Minibinder design against ATP synthase subunit delta

Target, ATP synthase subunit delta from Candidatus Glassbacteria (possibly a single domain): MNISSVSKEYAKALFLLGKLTGKLEEIEAELNSFNELVEGQRPLKNFLLMPQLSAESKVEVLKKALSGRVSPEFMKFLLVLTEKRREAQLAGICASYREEMNRFYKRLEVRIESAVELTGEEKEGLRAGLSKHLNLNVLMHASIDTRLIGGLVCHIGDTVYDGSIRRRIQRLANLMLKAKI

Starting binder, 64 residues: MSLREILRALRRELAEYDREFDRMLRGGKGRIKDPERFAWLIALYIIFLIALRREEEEEEEEEE

A model of the two together, with the target as the first chain:
Amino acid sequence: MNISSVSKEYAKALFLLGKLTGKLEEIEAELNSFNELVEGQRPLKNFLLMPQLSAESKVEVLKKALSGRVSPEFMKFLLVLTEKRREAQLAGICASYREEMNRFYKRLEVRIESAVELTGEEKEGLRAGLSKHLNLNVLMHASIDTRLIGGLVCHIGDTVYDGSIRRRIQRLANLMLKAKI
Amino acid sequence: MSLREILRALRRELAEYDREFDRMLRGGKGRIKDPERFAWLIALYIIFLIALRREEEEEEEEEE
Repeated sequence: MNISSVSKEYAKALFLLGKLTGKLEEIEAELNSFNELVEGQRPLKNFLLMPQLSAESKVEVLKKALSGRVSPEFMKFLLVLTEKRREAQLAGICASYREEMNRFYKRLEVRIESAVELTGEEKEGLRAGLSKHLNLNVLMHASIDTRLIGGLVCHIGDTVYDGSIRRRIQRLANLMLKAKI
Repeated sequence: MSLREILRALRRELAEYDREFDRMLRGGKGRIKDPERFAWLIALYIIFLIALRREEEEEEEEEE
């Protein structure tokens, strides 16, 4: 996903505020919940993205609807986002905030695709091996892609590792060990 | 009236604005008829959506 520099800028600011106030997780939950509301409710998404509504009108609605229902920090963030007409960046801001949280907590998101469902043992073996070698908390997201002819594909960031489940997992772990990371 | 019934009624009221939004997306000159009413409906919609989520979360906790 290509996240805009504007989205990253807002997410970093919100993340810093979360660190300074000790509310990183609360703000993450509020940000994700609000984004889910917007993405799941057509009238709300249209309201936020409608250029013909003034920023002042949108701010008034958000104050009426959310005052006392979200943290003051998240409310301030939403009002600034709306005043600057950056409502369209909300999904990108969520993604970038998750990246900041992952960096802060030393988490690495890994996406695994396989032709058939991996056993729990296979998933845990890969997770544990990667976590140990990288000194990071690996978060595995498994999916099935029947177009694969045996083996699995592992996505770590923009890097793709293609291999069989048993032998390639070990080779993948060894390749990562030889890298400077 | 239940929170779900209230939300369905609000969504029906808001449906009148969906056509103007669609017209705008297709490049037409869509305008919000009665923007004060629309703003008020959106505020209520958000309030009751949040209330419904909290009610469902409380029910899940009680059912554990």

The site is a mostly helical surface of the target, with hydrophobic residues such as Leu37, Pro43, Leu44, Phe47, Val61 and Ala65, a loop running from Met50 to Leu53, and polar residues including Gln41, Arg42 and Arg69. The binder meets it with two helices and their connecting loop. All structures and effects on binding described here come from prediction, with no laboratory testing behind them. Each step mutates the parent, meaning the best design so far, and is compared with it.

Step 1. R31Y is expected to leave affinity about the same. Arg31, in the binder's loop, only grazes target Gln52, and tyrosine does likewise. Neither side chain seems to contribute much, and the starting design remains the parent.

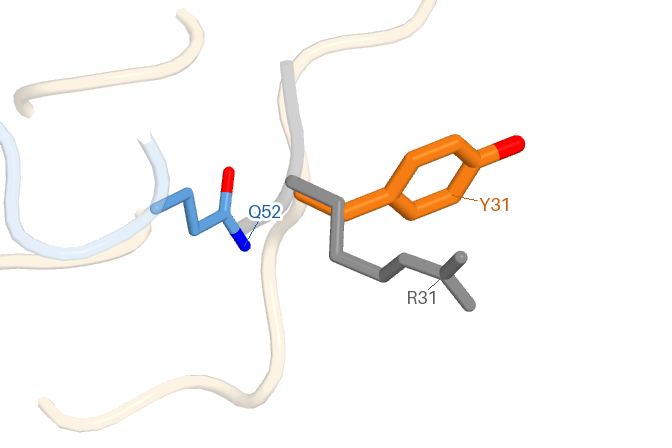
R31Y beside target Gln52, with the old side chain gray, the new one orange and target residues blue. In every panel, a dashed line is a polar contact in that particular model; the text follows the consensus of the predictions, so the two can differ.

Step 2. I46P is expected to reduce affinity. Ile46, in the binder's second helix, rests against target Leu44 and Ala65, whereas the variant cannot be placed reliably on the target. Proline offers less hydrophobic reach and lacks the backbone NH a helix needs, so both packing and helix may suffer. The mutation is dropped.

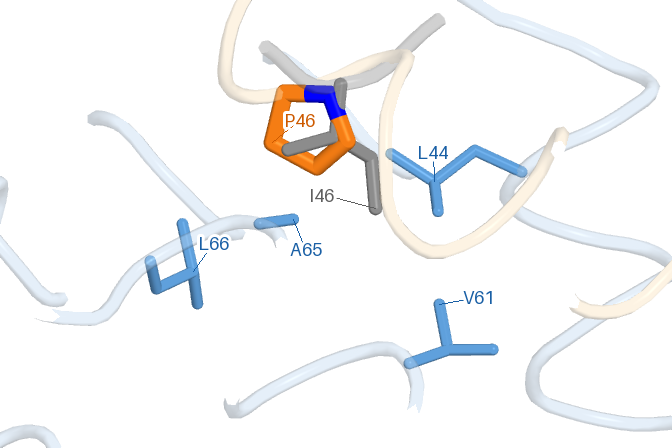
I46P laid onto the parent's pose, with target Leu44, Val61, Ala65 and Leu66.

Step 3. With I46V+L49I, affinity is expected to fall. In the parent's second helix, Ile46 meets target Leu44 and Ala65, and Leu49 meets target Leu37 and Gln41. The variant's binding geometry is uncertain. A shorter side chain at 46 or earlier branching at 49 could loosen the fit, but their effects cannot be separated. Neither is kept.

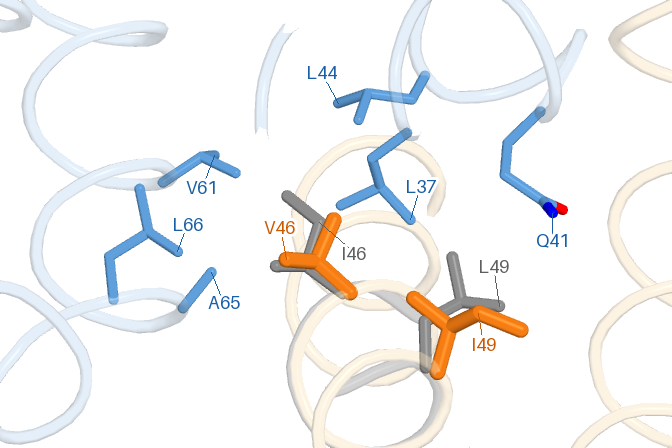
I46V+L49I near target Leu37, Gln41, Leu44, Val61, Ala65 and Leu66.

Step 4. F21Y+W40Y is expected to enhance affinity. In the binder's first helix, Tyr21 retains phenylalanine's contacts with target Asn46 and Met50 and also reaches Leu49. Position 40, in the second helix, has no consistent target contact as either residue. Binder Asp18 gains contact with target Pro43 and binder Ala39 with target Phe47, while binder Arg54 loses its hydrogen bond to the backbone of target Arg69. Tyrosine's wider reach is a plausible explanation, though an indirect effect of W40Y is possible. Both mutations enter the parent.

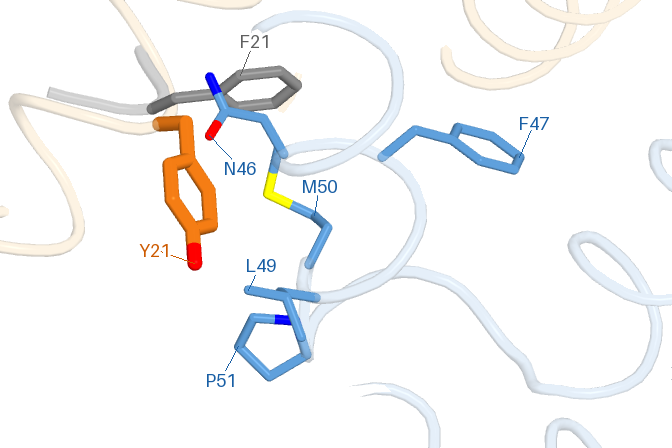
F21Y among target Asn46, Phe47, Leu49, Met50 and Pro51.

Step 5. I42M is expected to enhance affinity and is carried forward. In the parent's second helix, Ile42 lies against target Pro43, Leu44 and Phe47; methionine keeps these and extends to Val61. A longer, flexible chain probably fills this hydrophobic patch better. Binder Arg53 also gains a salt bridge with target Glu36, although contacts from binder Asp18 to target Arg42 and binder Met24 to target Met50 are lost, as is a backbone hydrogen bond from binder Ile32 to target Gln52.

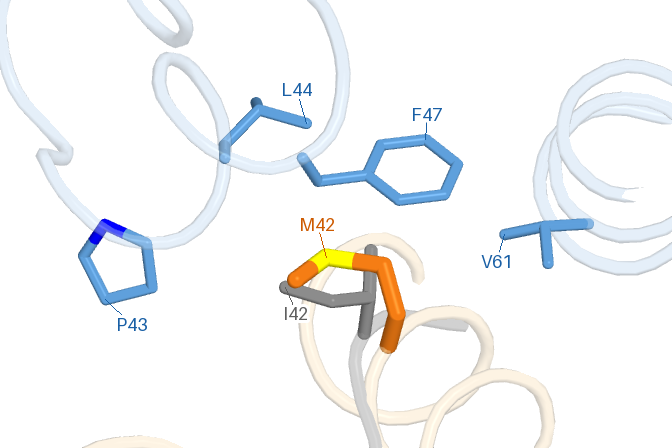
I42M with target Pro43, Leu44, Phe47 and Val61.

Step 6. A43G+R53Y, both in the second helix, is expected to lower affinity. Binder Arg53 forms a salt bridge with target Glu36 and leans on Leu37, while tyrosine finds no lasting partner. Binder Ala43 brushes target Val61, Lys64 and Ala65; glycine no longer reaches Lys64. Binder Arg54 also comes near the like-charged target Arg69. The lost salt bridge and glycine's poor helix propensity could each matter. The parent stays.

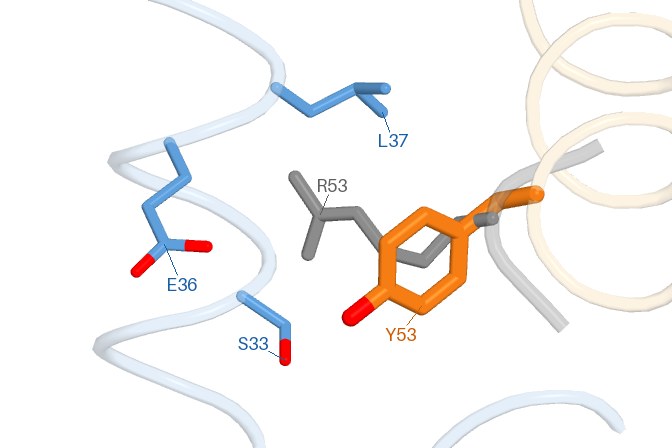
R53Y near target Ser33, Glu36 and Leu37.

Step 7. M24I is expected to reduce affinity and is not adopted. Met24, in the binder's first helix, sits against target Pro51 and Gln52, which isoleucine only skims. Binder Asp18 also loses contact with target Pro43. In this parent, the shorter, branched side chain seems to reach the target's loop less well.

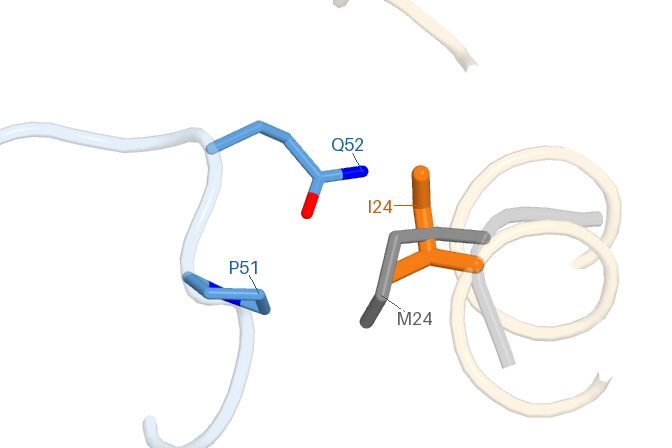
M24I beside target Pro51 and Gln52.

Step 8. A large drop in affinity is expected from A39W. Ala39, in the binder's second helix, makes only glancing contact with target Val61, while tryptophan presses against Ser57 and Val61. Elsewhere, binder Asp18, Met24 and Ile32 lose contact with target Pro43, Pro51 and Gln52, respectively. The bulky ring may wedge the partners apart, costing more than it adds locally. Alanine stays.

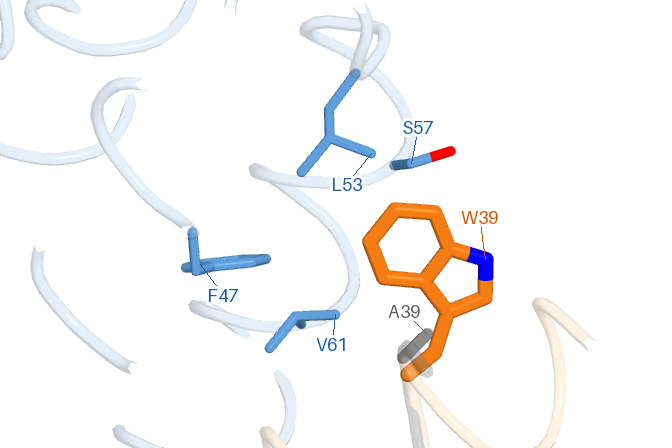
A39W among target Phe47, Leu53, Ser57 and Val61.

Step 9. Y21H+Y45F is expected to reduce affinity. Binder His21 gains a hydrogen bond to target Asn46 and still touches Met50, but gives up tyrosine's contacts with Leu49 and Pro51. In the binder's second helix, Phe45 lies against target Gln41 and Pro43 but lacks the hydroxyl with which Tyr45 hydrogen bonds to Gln41. Either loss could be responsible, and both tyrosines are retained.

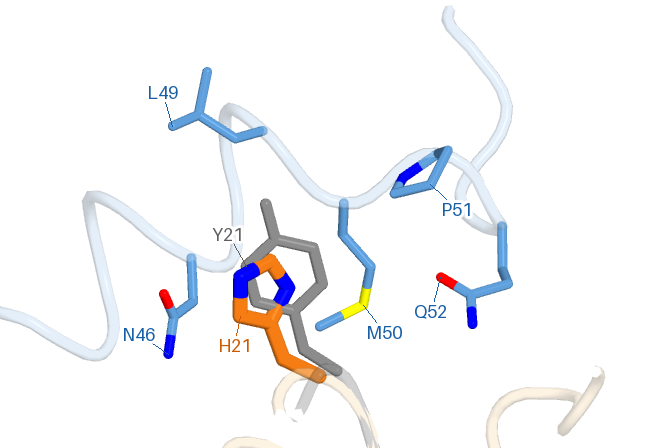
Y21H with target Asn46, Leu49, Met50, Pro51 and Gln52.

Step 10. For F38Y+M42K, affinity is expected to fall sharply. In the parent's second helix, Phe38 contacts target Phe47, Met50 and Leu53, and Met42 covers target Pro43, Leu44, Phe47 and Val61. No dependable complex emerges for the variant. Burying lysine's charge in a hydrophobic patch is a likely cost, though this pair alone cannot establish that. The parent is unchanged.

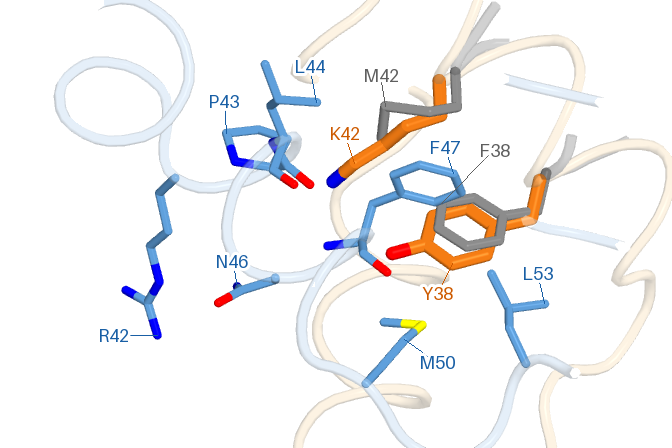
F38Y+M42K laid onto the parent's pose, with target Arg42, Pro43, Leu44, Asn46, Phe47, Met50 and Leu53.

Step 11. Y21I+A39V is expected to reduce affinity greatly. Binder Ile21 keeps target Asn46 and Met50 but misses Leu49 and Pro51, and binder Val39 meets target Glu60 and Val61. The first helix appears to shift: its Met24 and Leu25 gain contacts, while its Leu14 and Asp18 leave target Pro43 and Asp18 loses a hydrogen bond to target Asn46. Losing the ring at 21 and crowding 39 would both fit earlier steps. Neither mutation is kept.

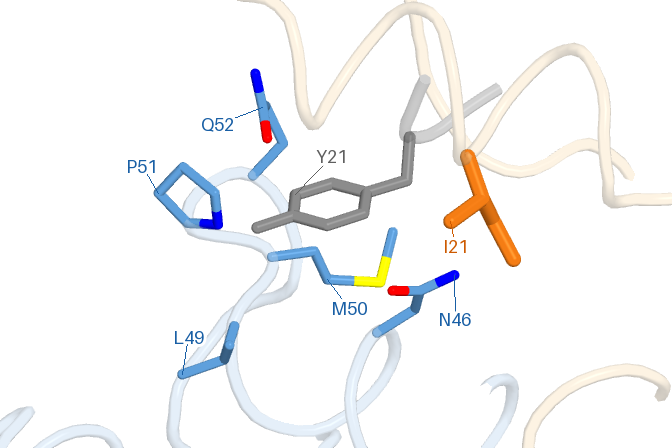
Y21I with target Asn46, Leu49, Met50, Pro51 and Gln52.

Step 12. Much lower affinity is expected with D22N+L49F. Asp22, in the binder's first helix, forms a salt bridge with target Arg42, and binder Leu49 fits against target Leu37 and Gln41. The variant's position on the target is unresolved. Asparagine removes the charge and phenylalanine may be too bulky, but the share of each is unknown. Both are discarded.

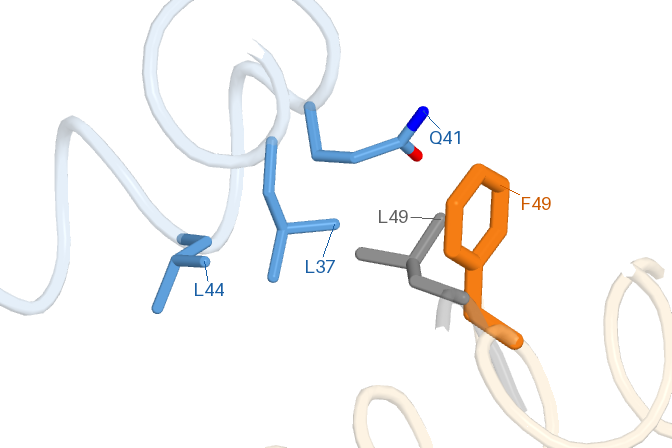
L49F near target Leu37, Gln41 and Leu44.

Step 13. L14I is expected to reduce affinity. Leu14, in the binder's first helix, rests on target Pro43, which isoleucine scarcely reaches. Binder Met42 also loses target Pro43 and Val61, suggesting that a change in branching alone can unsettle neighboring packing. Leucine remains.

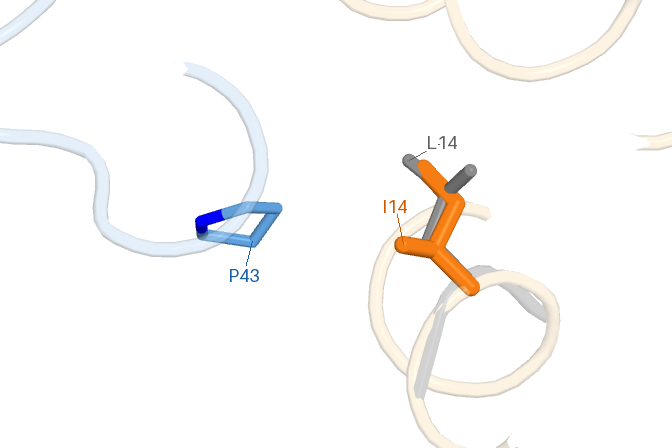
L14I beside target Pro43.

Step 14. F38Y by itself is expected to enhance affinity and joins the parent. Binder Tyr38 keeps target Phe47 and Leu53 but loses Met50. Binder Asp18 gains a salt bridge with target Arg42, and binder Gly30 a backbone hydrogen bond to target Gln52. Against this, binder Arg11 loses a hydrogen bond to target Gln41, and binder Arg54 approaches target Arg69. The local contacts do not explain the gain, which may reflect a small repositioning. The result points to M42K as the source of the loss in step 10.

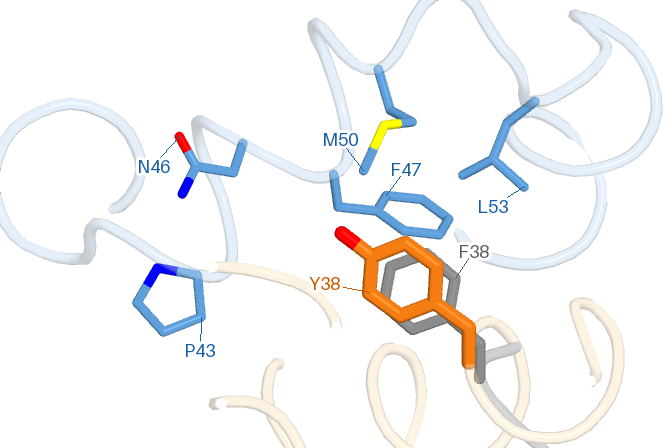
F38Y among target Pro43, Asn46, Phe47, Met50 and Leu53.

Step 15. R54Q is expected to make little difference to affinity. Arg54, in the binder's second helix, sits near the likewise positive target Arg69. Glutamine removes that pairing but forms no stable contact of its own. Any repulsion is probably minor, and the parent keeps arginine.

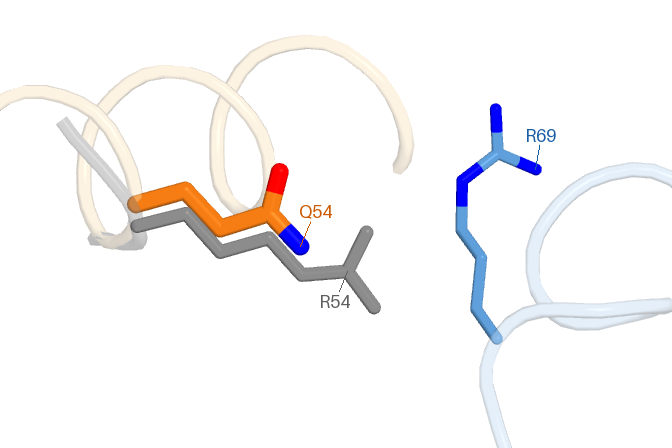
R54Q near target Arg69.

Step 16. No real change in affinity is expected from G30S. Both residues hydrogen bond from the binder's loop to target Gln52 through the backbone, which may explain the tolerance. Binder Ile32 loses contact with target Leu53 at no evident cost. Glycine is retained.

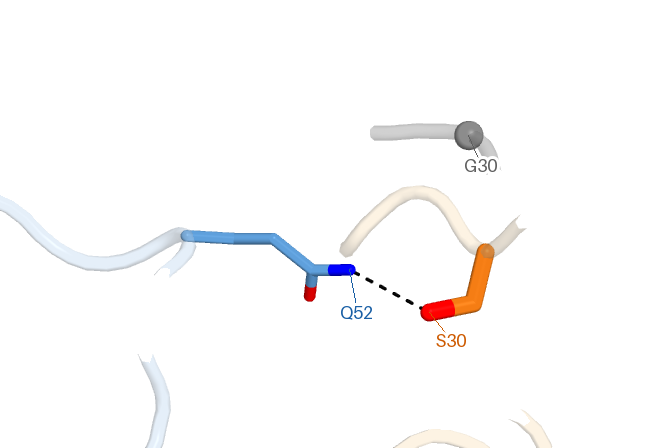
G30S beside target Gln52.

Step 17. M24I, now in the parent containing Tyr38, is expected to leave affinity roughly unchanged. Binder Met24 contacts target Pro51, and isoleucine contacts both Pro51 and Gln52. Binder Ile32 gains a backbone hydrogen bond to target Gln52, while binder Asp18 loses its salt bridge with target Arg42 and binder Arg54 moves away from target Arg69. The contrast with step 7 suggests that isoleucine's fit depends on the rest of the interface. The parent stands.

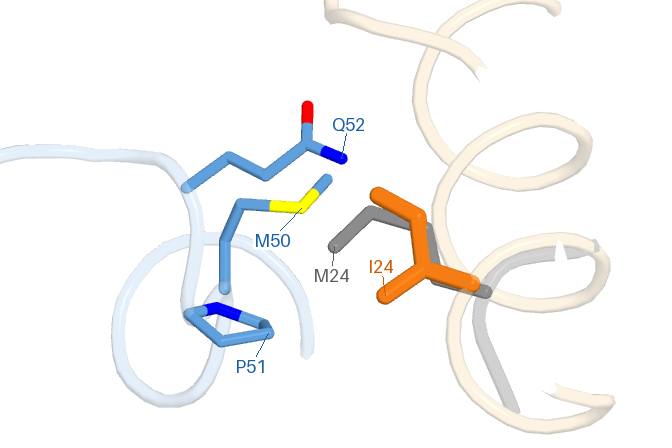
M24I with target Met50, Pro51 and Gln52.

The best design is the parent from step 14, carrying F21Y+F38Y+W40Y+I42M. It has a confidently modelled interface and is expected to bind far better than the starting design.

Final binder: MSLREILRALRRELAEYDREYDRMLRGGKGRIKDPERYAYLMALYIIFLIALRREEEEEEEEEE

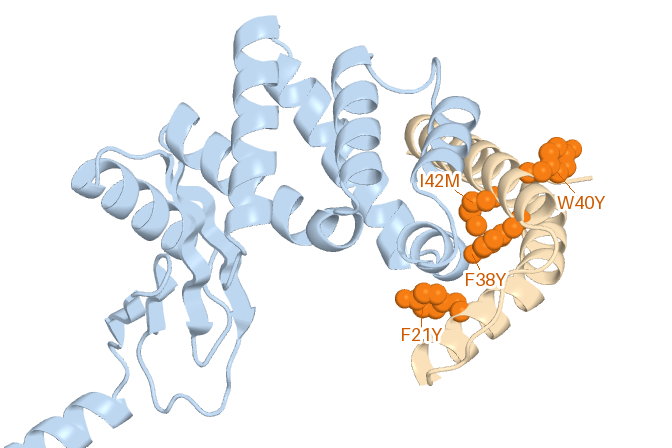
The final complex, with the target pale blue, the binder pale orange and side chains that differ from the start as orange spheres.

Against this target, the predictions favor a closely fitted hydrophobic center. Flexible methionine at binder position 42 covers target Pro43, Leu44, Phe47 and Val61, supported by binder Leu14 on target Pro43, binder Ile46 on target Leu44 and Ala65, and binder Leu49 on target Leu37. Tyrosine is favored at binder position 38, against target Phe47 and Leu53. It also appears to suit position 21, against target Asn46, Leu49 and Met50, although that position was only changed alongside others.

Around this center, the favored design keeps complementary polar groups: binder Asp18 and Asp22 for target Arg42, binder Arg53 for target Glu36, and binder Tyr45 for target Gln41. None was tested alone. Binder positions 30, 31 and 54 tolerate the substitutions tried, while position 24 depends on context. The predictions argue against bulk at binder position 39, a positive charge at 42, proline at 46 and isoleucine at 14.